# A nanobody against a Bacteroides transcriptional regulator

Let's begin with the surface our binder is modelled to cover: a patch of helices and connecting loops on a transcriptional regulator from Bacteroides, with greasy and polar side chains side by side. Every structure and binding effect here is a computer prediction, not a measurement.

Here is the target: MDAIILQENIEGLLSLVRMLLPGGGSAGCVYLDDLSALQRSIHEKINDLYSQRGETPEQDATLCLAILQGYNVSMYANPEDEERKQAVLTRSLSLLDVLPPSLLKQQLSAVCHGMQELCEIN

And here is the starting nanobody: DVQLVESGGGLVQPGGSLRLSCAYSGSTRRFKNLDWYRQAPGKERELVAGIFRIIFGNADSTNYADSVKGRFTISRDSAKNTVYLQMNSLKPEDTAVYYCNAKRSRGGEIIDYWGQGTQVTVSS

Here is the predicted structure of the unmutated complex.
Amino acid sequence: MDAIILQENIEGLLSLVRMLLPGGGSAGCVYLDDLSALQRSIHEKINDLYSQRGETPEQDATLCLAILQGYNVSMYANPEDEERKQAVLTRSLSLLDVLPPSLLKQQLSAVCHGMQELCEIN
Amino acid sequence: DVQLVESGGGLVQPGGSLRLSCAYSGSTRRFKNLDWYRQAPGKERELVAGIFRIIFGNADSTNYADSVKGRFTISRDSAKNTVYLQMNSLKPEDTAVYYCNAKRSRGGEIIDYWGQGTQVTVSS
Repeated sequence: MDAIILQENIEGLLSLVRMLLPGGGSAGCVYLDDLSALQRSIHEKINDLYSQRGETPEQDATLCLAILQGYNVSMYANPEDEERKQAVLTRSLSLLDVLPPSLLKQQLSAVCHGMQELCEIN
Repeated sequence: DVQLVESGGGLVQPGGSLRLSCAYSGSTRRFKNLDWYRQAPGKERELVAGIFRIIFGNADSTNYADSVKGRFTISRDSAKNTVYLQMNSLKPEDTAVYYCNAKRSRGGEIIDYWGQGTQVTVSS
């Protein structure tokens, strides 16, 4: 996928994710009918983007961040989604090793550590 | 094991208010979802309100069934490991056993934890 088109699709995913954040819905809340439709759209966007790679470490980190945020707001869980989430998490940790100090690095690091806390296994 | 204990149910007149509490035996920050369900006699258990944790912002996203729109408010006190359901403008159709629920991911599966339930009865 062309890097400009990839960036547009990343922003498309993020715009859907933002609708599920505090202050994103009517009166600061999301109703269940709207929630299911948004989560389905987010899941479809992740499926389109999962196999893509950014042209730079920064774009690839932005892609990984968007995908992890999309999984964070999802209420669905199936084995394929959990495998993909773990793969993106592993990729994100590798990117943190090469990213320079930046807001992007801080955001990706925070999401990775939060995801590890939620996914910790015995 | 994680344990969830509901409290605050009771008998109330139409238009009244109740506040349900769900105490968690562990940190609520480790759960993907923290939800309230209800089950009326002869009906399926339905999701009433939910919280899912926003990892990157230390914030919660909340959601509600249309039937409780503008009347119920879900909230979390992370320091007390407690989730609340403030129920206002109660109607007879809100009569049900209310259950708190928590979900976490473990080994590629979603695991549900349920409380024992608390009865809410709205009757004139």

Numbering runs sequentially along each chain, without an antibody scheme. Each mutant is built on the running best and compared with it. We begin with the starting design, which the model cannot place reliably on the target.

## The CDR1 and CDR3 loops

Our first mutant combines R30→H in CDR1 with R104→L in CDR3. Neither arginine has a known partner. With both replacements applied, binding to the target is predicted to be reduced. Two positive charges are gone, but the pose remains uncertain, so contacts offer no explanation. We keep the starting design.

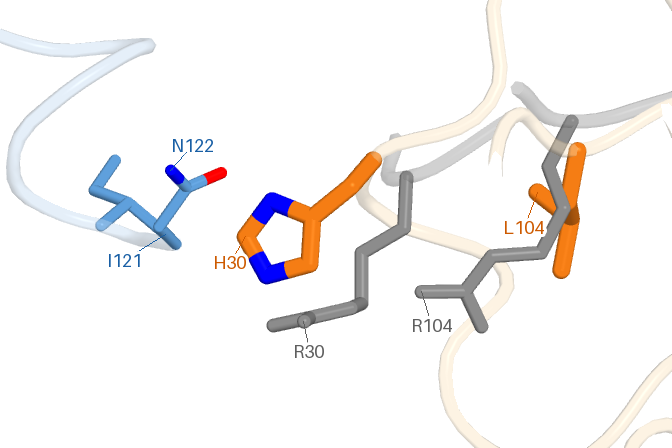
R30→H and R104→L with target I121 and N122, the old binder laid onto the new pose; old side chains are gray, new ones orange and target residues blue. In every panel, a dashed line is a polar contact in that particular model; only those that persist from model to model count as bonds in the text.

Next come G107→N and G108→H, at adjacent CDR3 glycines with no established contacts. With these in place, predicted binding is weaker than for the running best. No dependable pose emerges. Glycine permits unusual backbone angles, so the loop may lose a shape it needs.

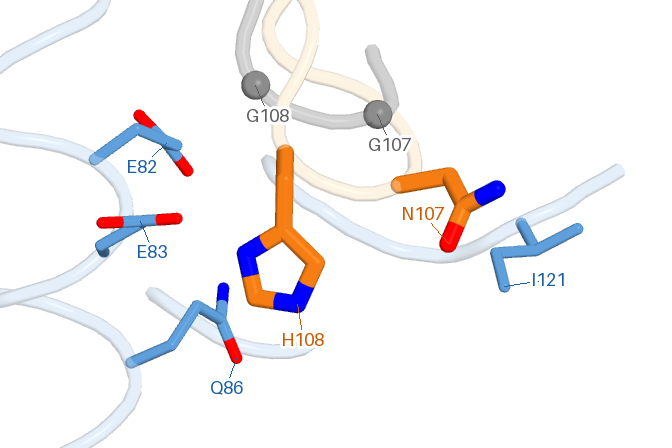
G107→N and G108→H with target E82, E83, Q86 and I121.

## CDR2 and the loops beside it

Now take I54→Y, at a CDR2 isoleucine whose partners are unresolved. In this variant, computed recognition of the target is poorer than in the running best. The placement is still doubtful, though a large ring may fit less well than a compact, branched side chain.

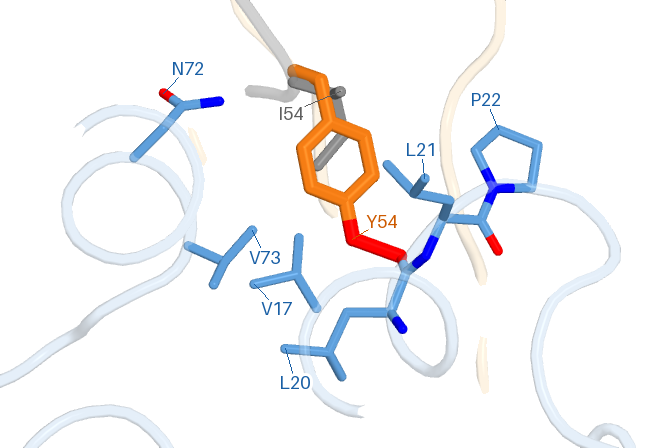
I54→Y with target V17, L20, L21, P22, N72 and V73.

We turn to I55→V in CDR2 with G108→A in CDR3, neither at a defined contact. Relative to the running best, modelled binding deteriorates. One position loses a carbon and the other gains one, and we cannot say which matters.

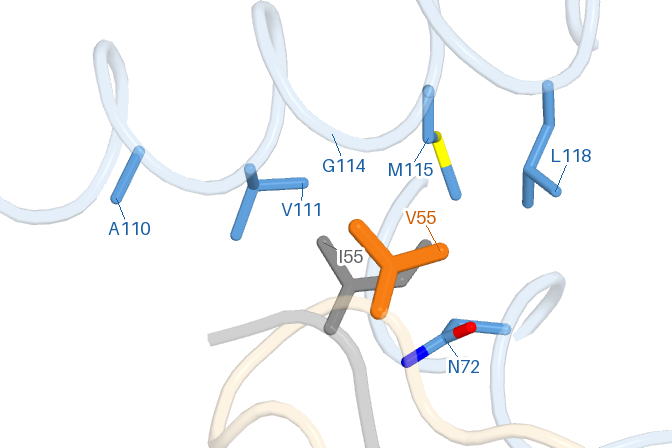
I55→V with target N72, A110, V111, G114, M115 and L118.

R53→K exchanges one positive CDR2 side chain for another, again without a known partner. What it produces is weaker predicted binding. Since the charge is preserved, arginine's shape or hydrogen bonding may count, but there is no trustworthy pose to check.

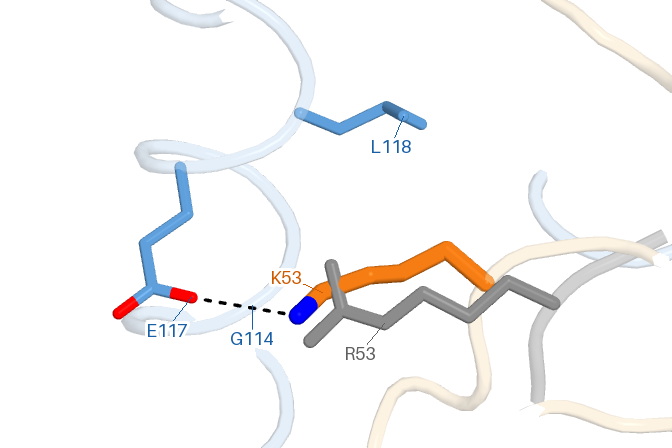
R53→K with target G114, E117 and L118.

The next mutant pairs F56→V in CDR2 with I110→V in CDR3, shrinking two hydrophobic residues whose contacts are unknown. Its computed binding is on par with that of the running best. The pose stays unsettled, so a tie tells us little, and we carry neither replacement forward.

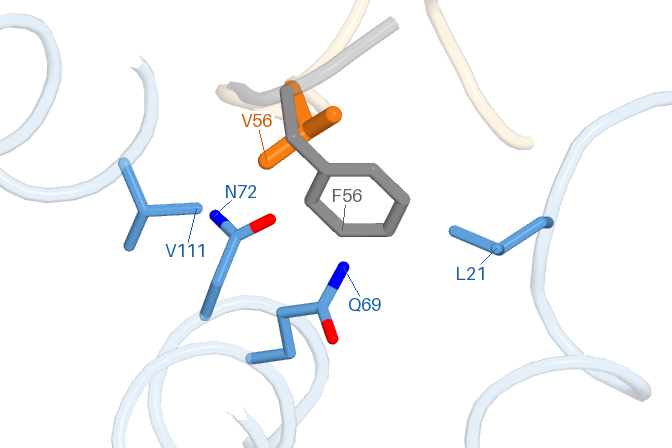
F56→V with target L21, Q69, N72 and V111.

## CDR1 and CDR2

Now F31→I in CDR1 accompanies I54→Y, at two positions with no assigned partners. With both applied, binding is expected to be reduced, and the placement is unreliable. The tyrosine is already unfavorable alone, so we cannot judge the isoleucine separately.

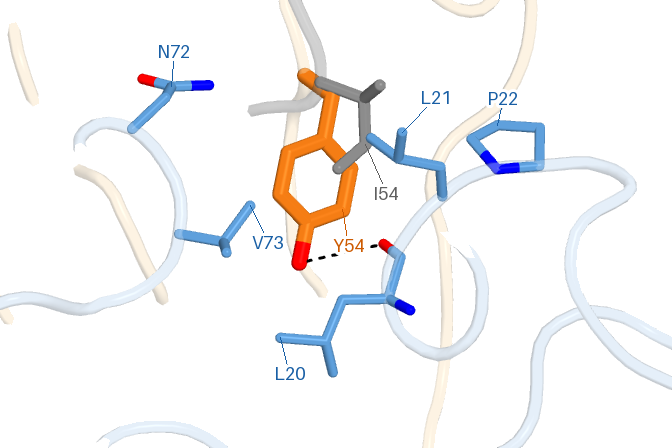
I54→Y with target L20, L21, P22, N72 and V73.

Consider R30→F in CDR1 with F52→M in CDR2, where the old contacts are likewise undefined. With these in place, modelled binding is weaker than for the running best. One loop gains a ring and the other loses one, and no firm pose tells us why the pair suffers.

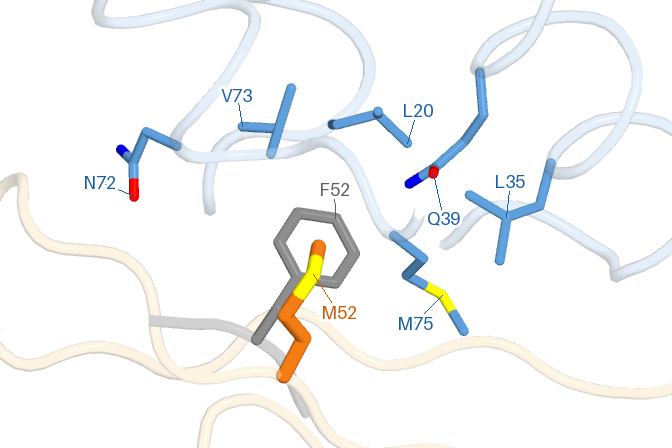
F52→M with target L20, L35, Q39, N72, V73 and M75.

F31→L changes only the CDR1 phenylalanine, which has no identified partner. In this variant, predicted recognition is poorer than in the running best. Both mutants lacking this ring fall behind, so it may support the loop, although neither gives a pose that could show this.

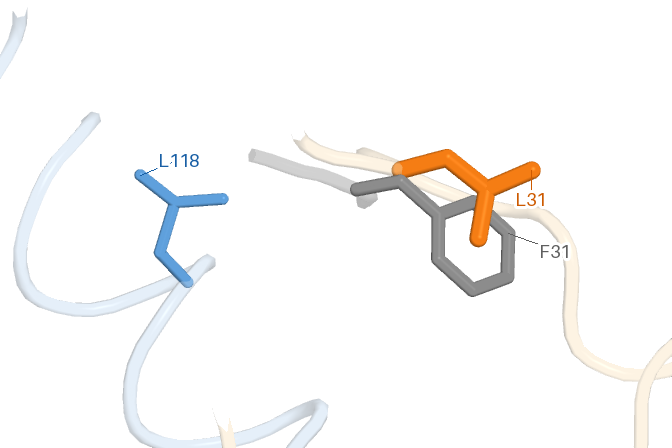
F31→L with target L118.

## CDR2 and CDR3

Next are I55→M in CDR2 and I110→V in CDR3, two isoleucines without established contacts. Relative to the running best, computed binding deteriorates. Both replacements stay hydrophobic, and the uncertain pose leaves the loss unexplained.

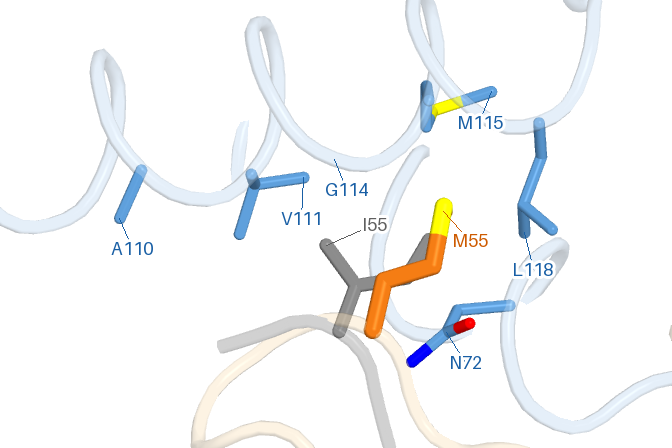
I55→M with target N72, A110, V111, G114, M115 and L118.

S105→R puts a long, positive side chain in place of a CDR3 serine with unknown partners. The result is weaker predicted binding. Charge or bulk could be responsible, but the nanobody still has no reliable placement, and the starting design remains our running best.

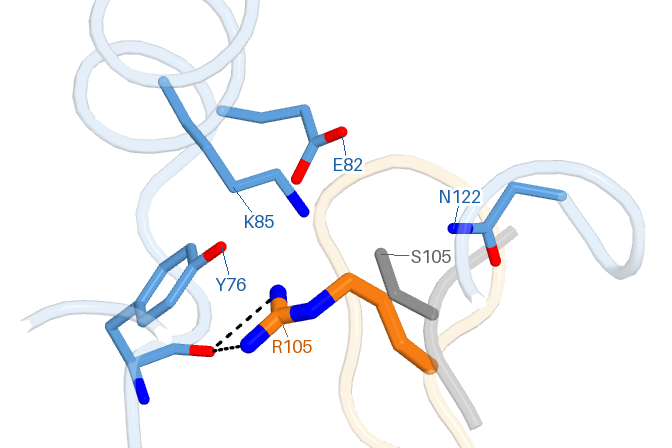
S105→R with target Y76, E82, K85 and N122.

Now we assess F52→L with I55→Y, both in CDR2 and neither at a known contact. This mutant's predicted binding is stronger than that of the running best, and we keep both replacements.

We also have a pose to read. Binder L52 rests against target V73, while binder Y55 lies on target N72, G114, M115 and L118. Leucine suits a small hydrophobic partner, and a ring can lie close over a glycine, which has no side chain in the way. Those fits plausibly help seat the loop, but neither replacement earns the credit alone.

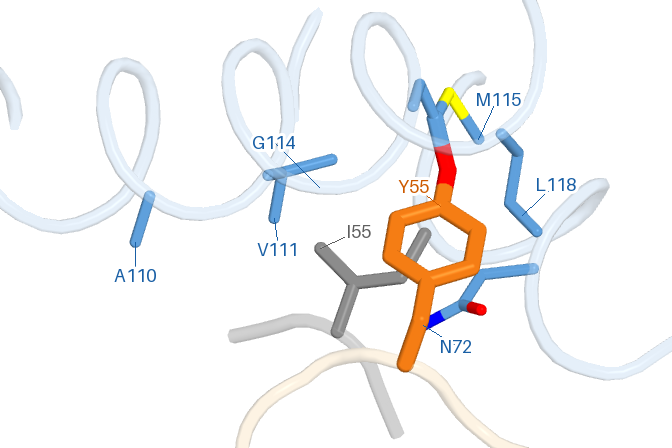
I55→Y with target N72, A110, V111, G114, M115 and L118.

The next mutant combines F56→W in CDR2 with S105→E in CDR3. The phenylalanine rests on target V111, and the serine only grazes target M75 and Y76. With both applied, binding is predicted to be greatly enhanced, and this becomes the running best.

Binder W56 spreads across target L21, Q69, N72, A110 and V111. Binder E105 leans on target A77 and forms a salt bridge with target K85. Elsewhere, binder K32 gains a hydrogen bond to the backbone of target Y71 and packs against target N72, which also receives a hydrogen bond from the backbone of binder R53.

The larger ring probably buries more surface, while the acid answers a positive charge. That lysine could also explain the earlier loss with arginine at binder position 105. Still, the two replacements arrive together, so their shares are unknown.

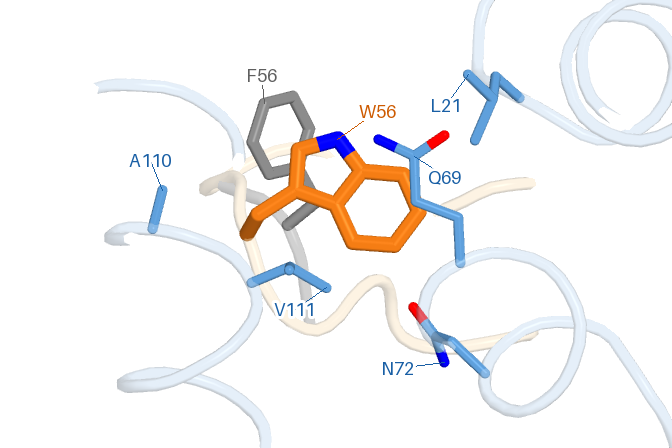
F56→W with target L21, Q69, N72, A110 and V111.

## The middle of CDR2

We return to position 55 with Y55→V. The tyrosine touches target N72, V111, G114, M115 and L118, and its backbone hydrogen-bonds to N72. With valine in place, modelled binding is stronger than for the running best, so we keep it.

Valine preserves the backbone bond and the packing on target N72, G114 and M115, giving up V111 and L118. Meanwhile binder K32 reaches target L118, and binder E105 gains a hydrogen bond to the backbone of target Y76. A smaller side chain may let its neighbors settle closer now that W56 is present. Remember that valine here was part of a losing pair with G108→A, so its benefit may depend on the surrounding residues.

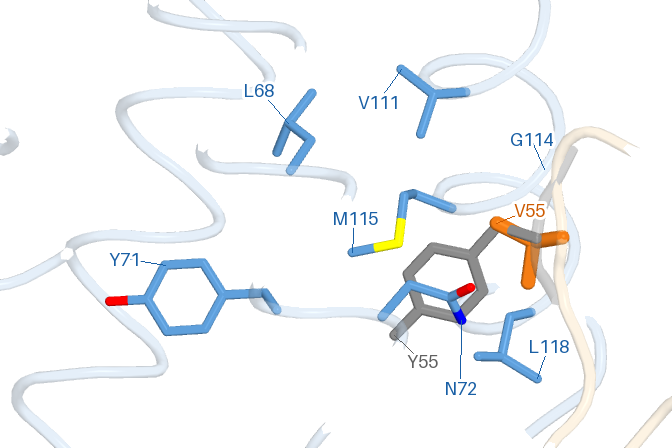
Y55→V with target L68, Y71, N72, V111, G114, M115 and L118.

G57→L adds a side chain at a CDR2 glycine that makes no lasting contact. In this variant, predicted recognition is improved over the running best, and we keep the leucine.

Binder L57 settles against target L21, and binder W56 additionally reaches target V73. Binder V55 loses target M115, and binder A59 loses target P22. The added hydrophobic packing apparently outweighs those losses.

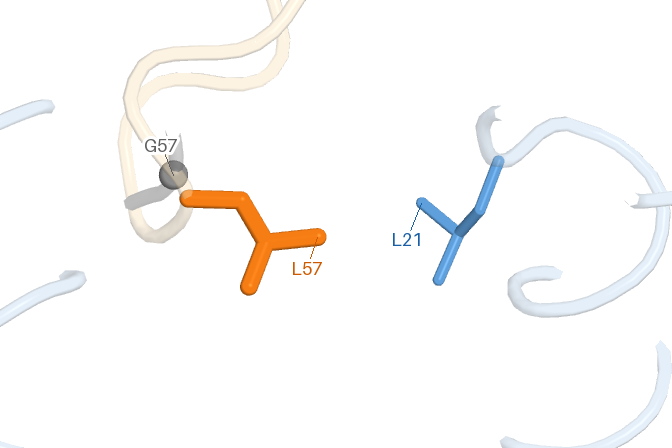
G57→L with target L21.

## The whole interface

That mutant is the best overall, carrying F52→L, I55→V, F56→W, G57→L and S105→E. Its predicted binding is far better than the starting design's, and its interface is modelled with confidence.

Here is its sequence: DVQLVESGGGLVQPGGSLRLSCAYSGSTRRFKNLDWYRQAPGKERELVAGILRIVWLNADSTNYADSVKGRFTISRDSAKNTVYLQMNSLKPEDTAVYYCNAKRERGGEIIDYWGQGTQVTVSS

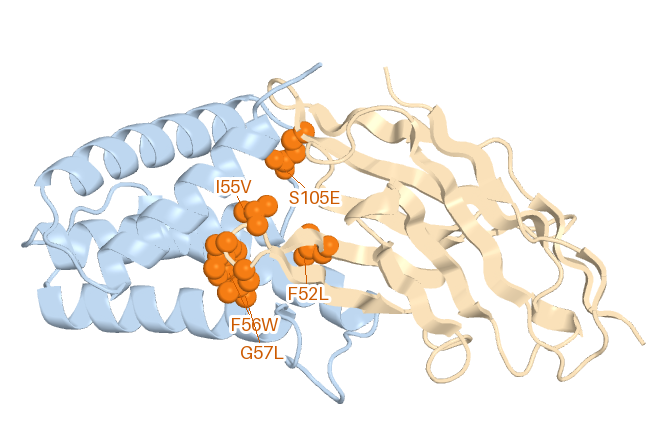
The final complex, with the target pale blue, the binder pale orange and side chains that differ from the start as orange spheres.

So what does this target want? The predictions favor a hydrophobic CDR2 built around a large aromatic, W56, which spans target V17, L21, Q69, N72, V73, A110 and V111. Around it go aliphatic residues: L52 against target V73, I54 and L57 against target L21, and a compact V55 against target G114 and L118.

They also favor polar anchors. Target N72 hydrogen-bonds with the backbones of binder R53 and V55, and binder K32 bonds to the backbone of target Y71, N72 and S74. In CDR3, an acid at 105 pairs with target K85, binder K103 and I110 rest on target M75, and binder G108 makes a backbone bond with target N78. The framework contributes too, with binder T62 and Y64 pairing backbone to backbone with target V30, and Y64 also with target L32, although no mutant tests these.

Finally, the predictions argue against tyrosine at binder position 54, lysine at 53, leucine at 31 and arginine at 105, and against tyrosine at 55 once W56 is present. All but the last come from uncertain poses, so treat them as cautions.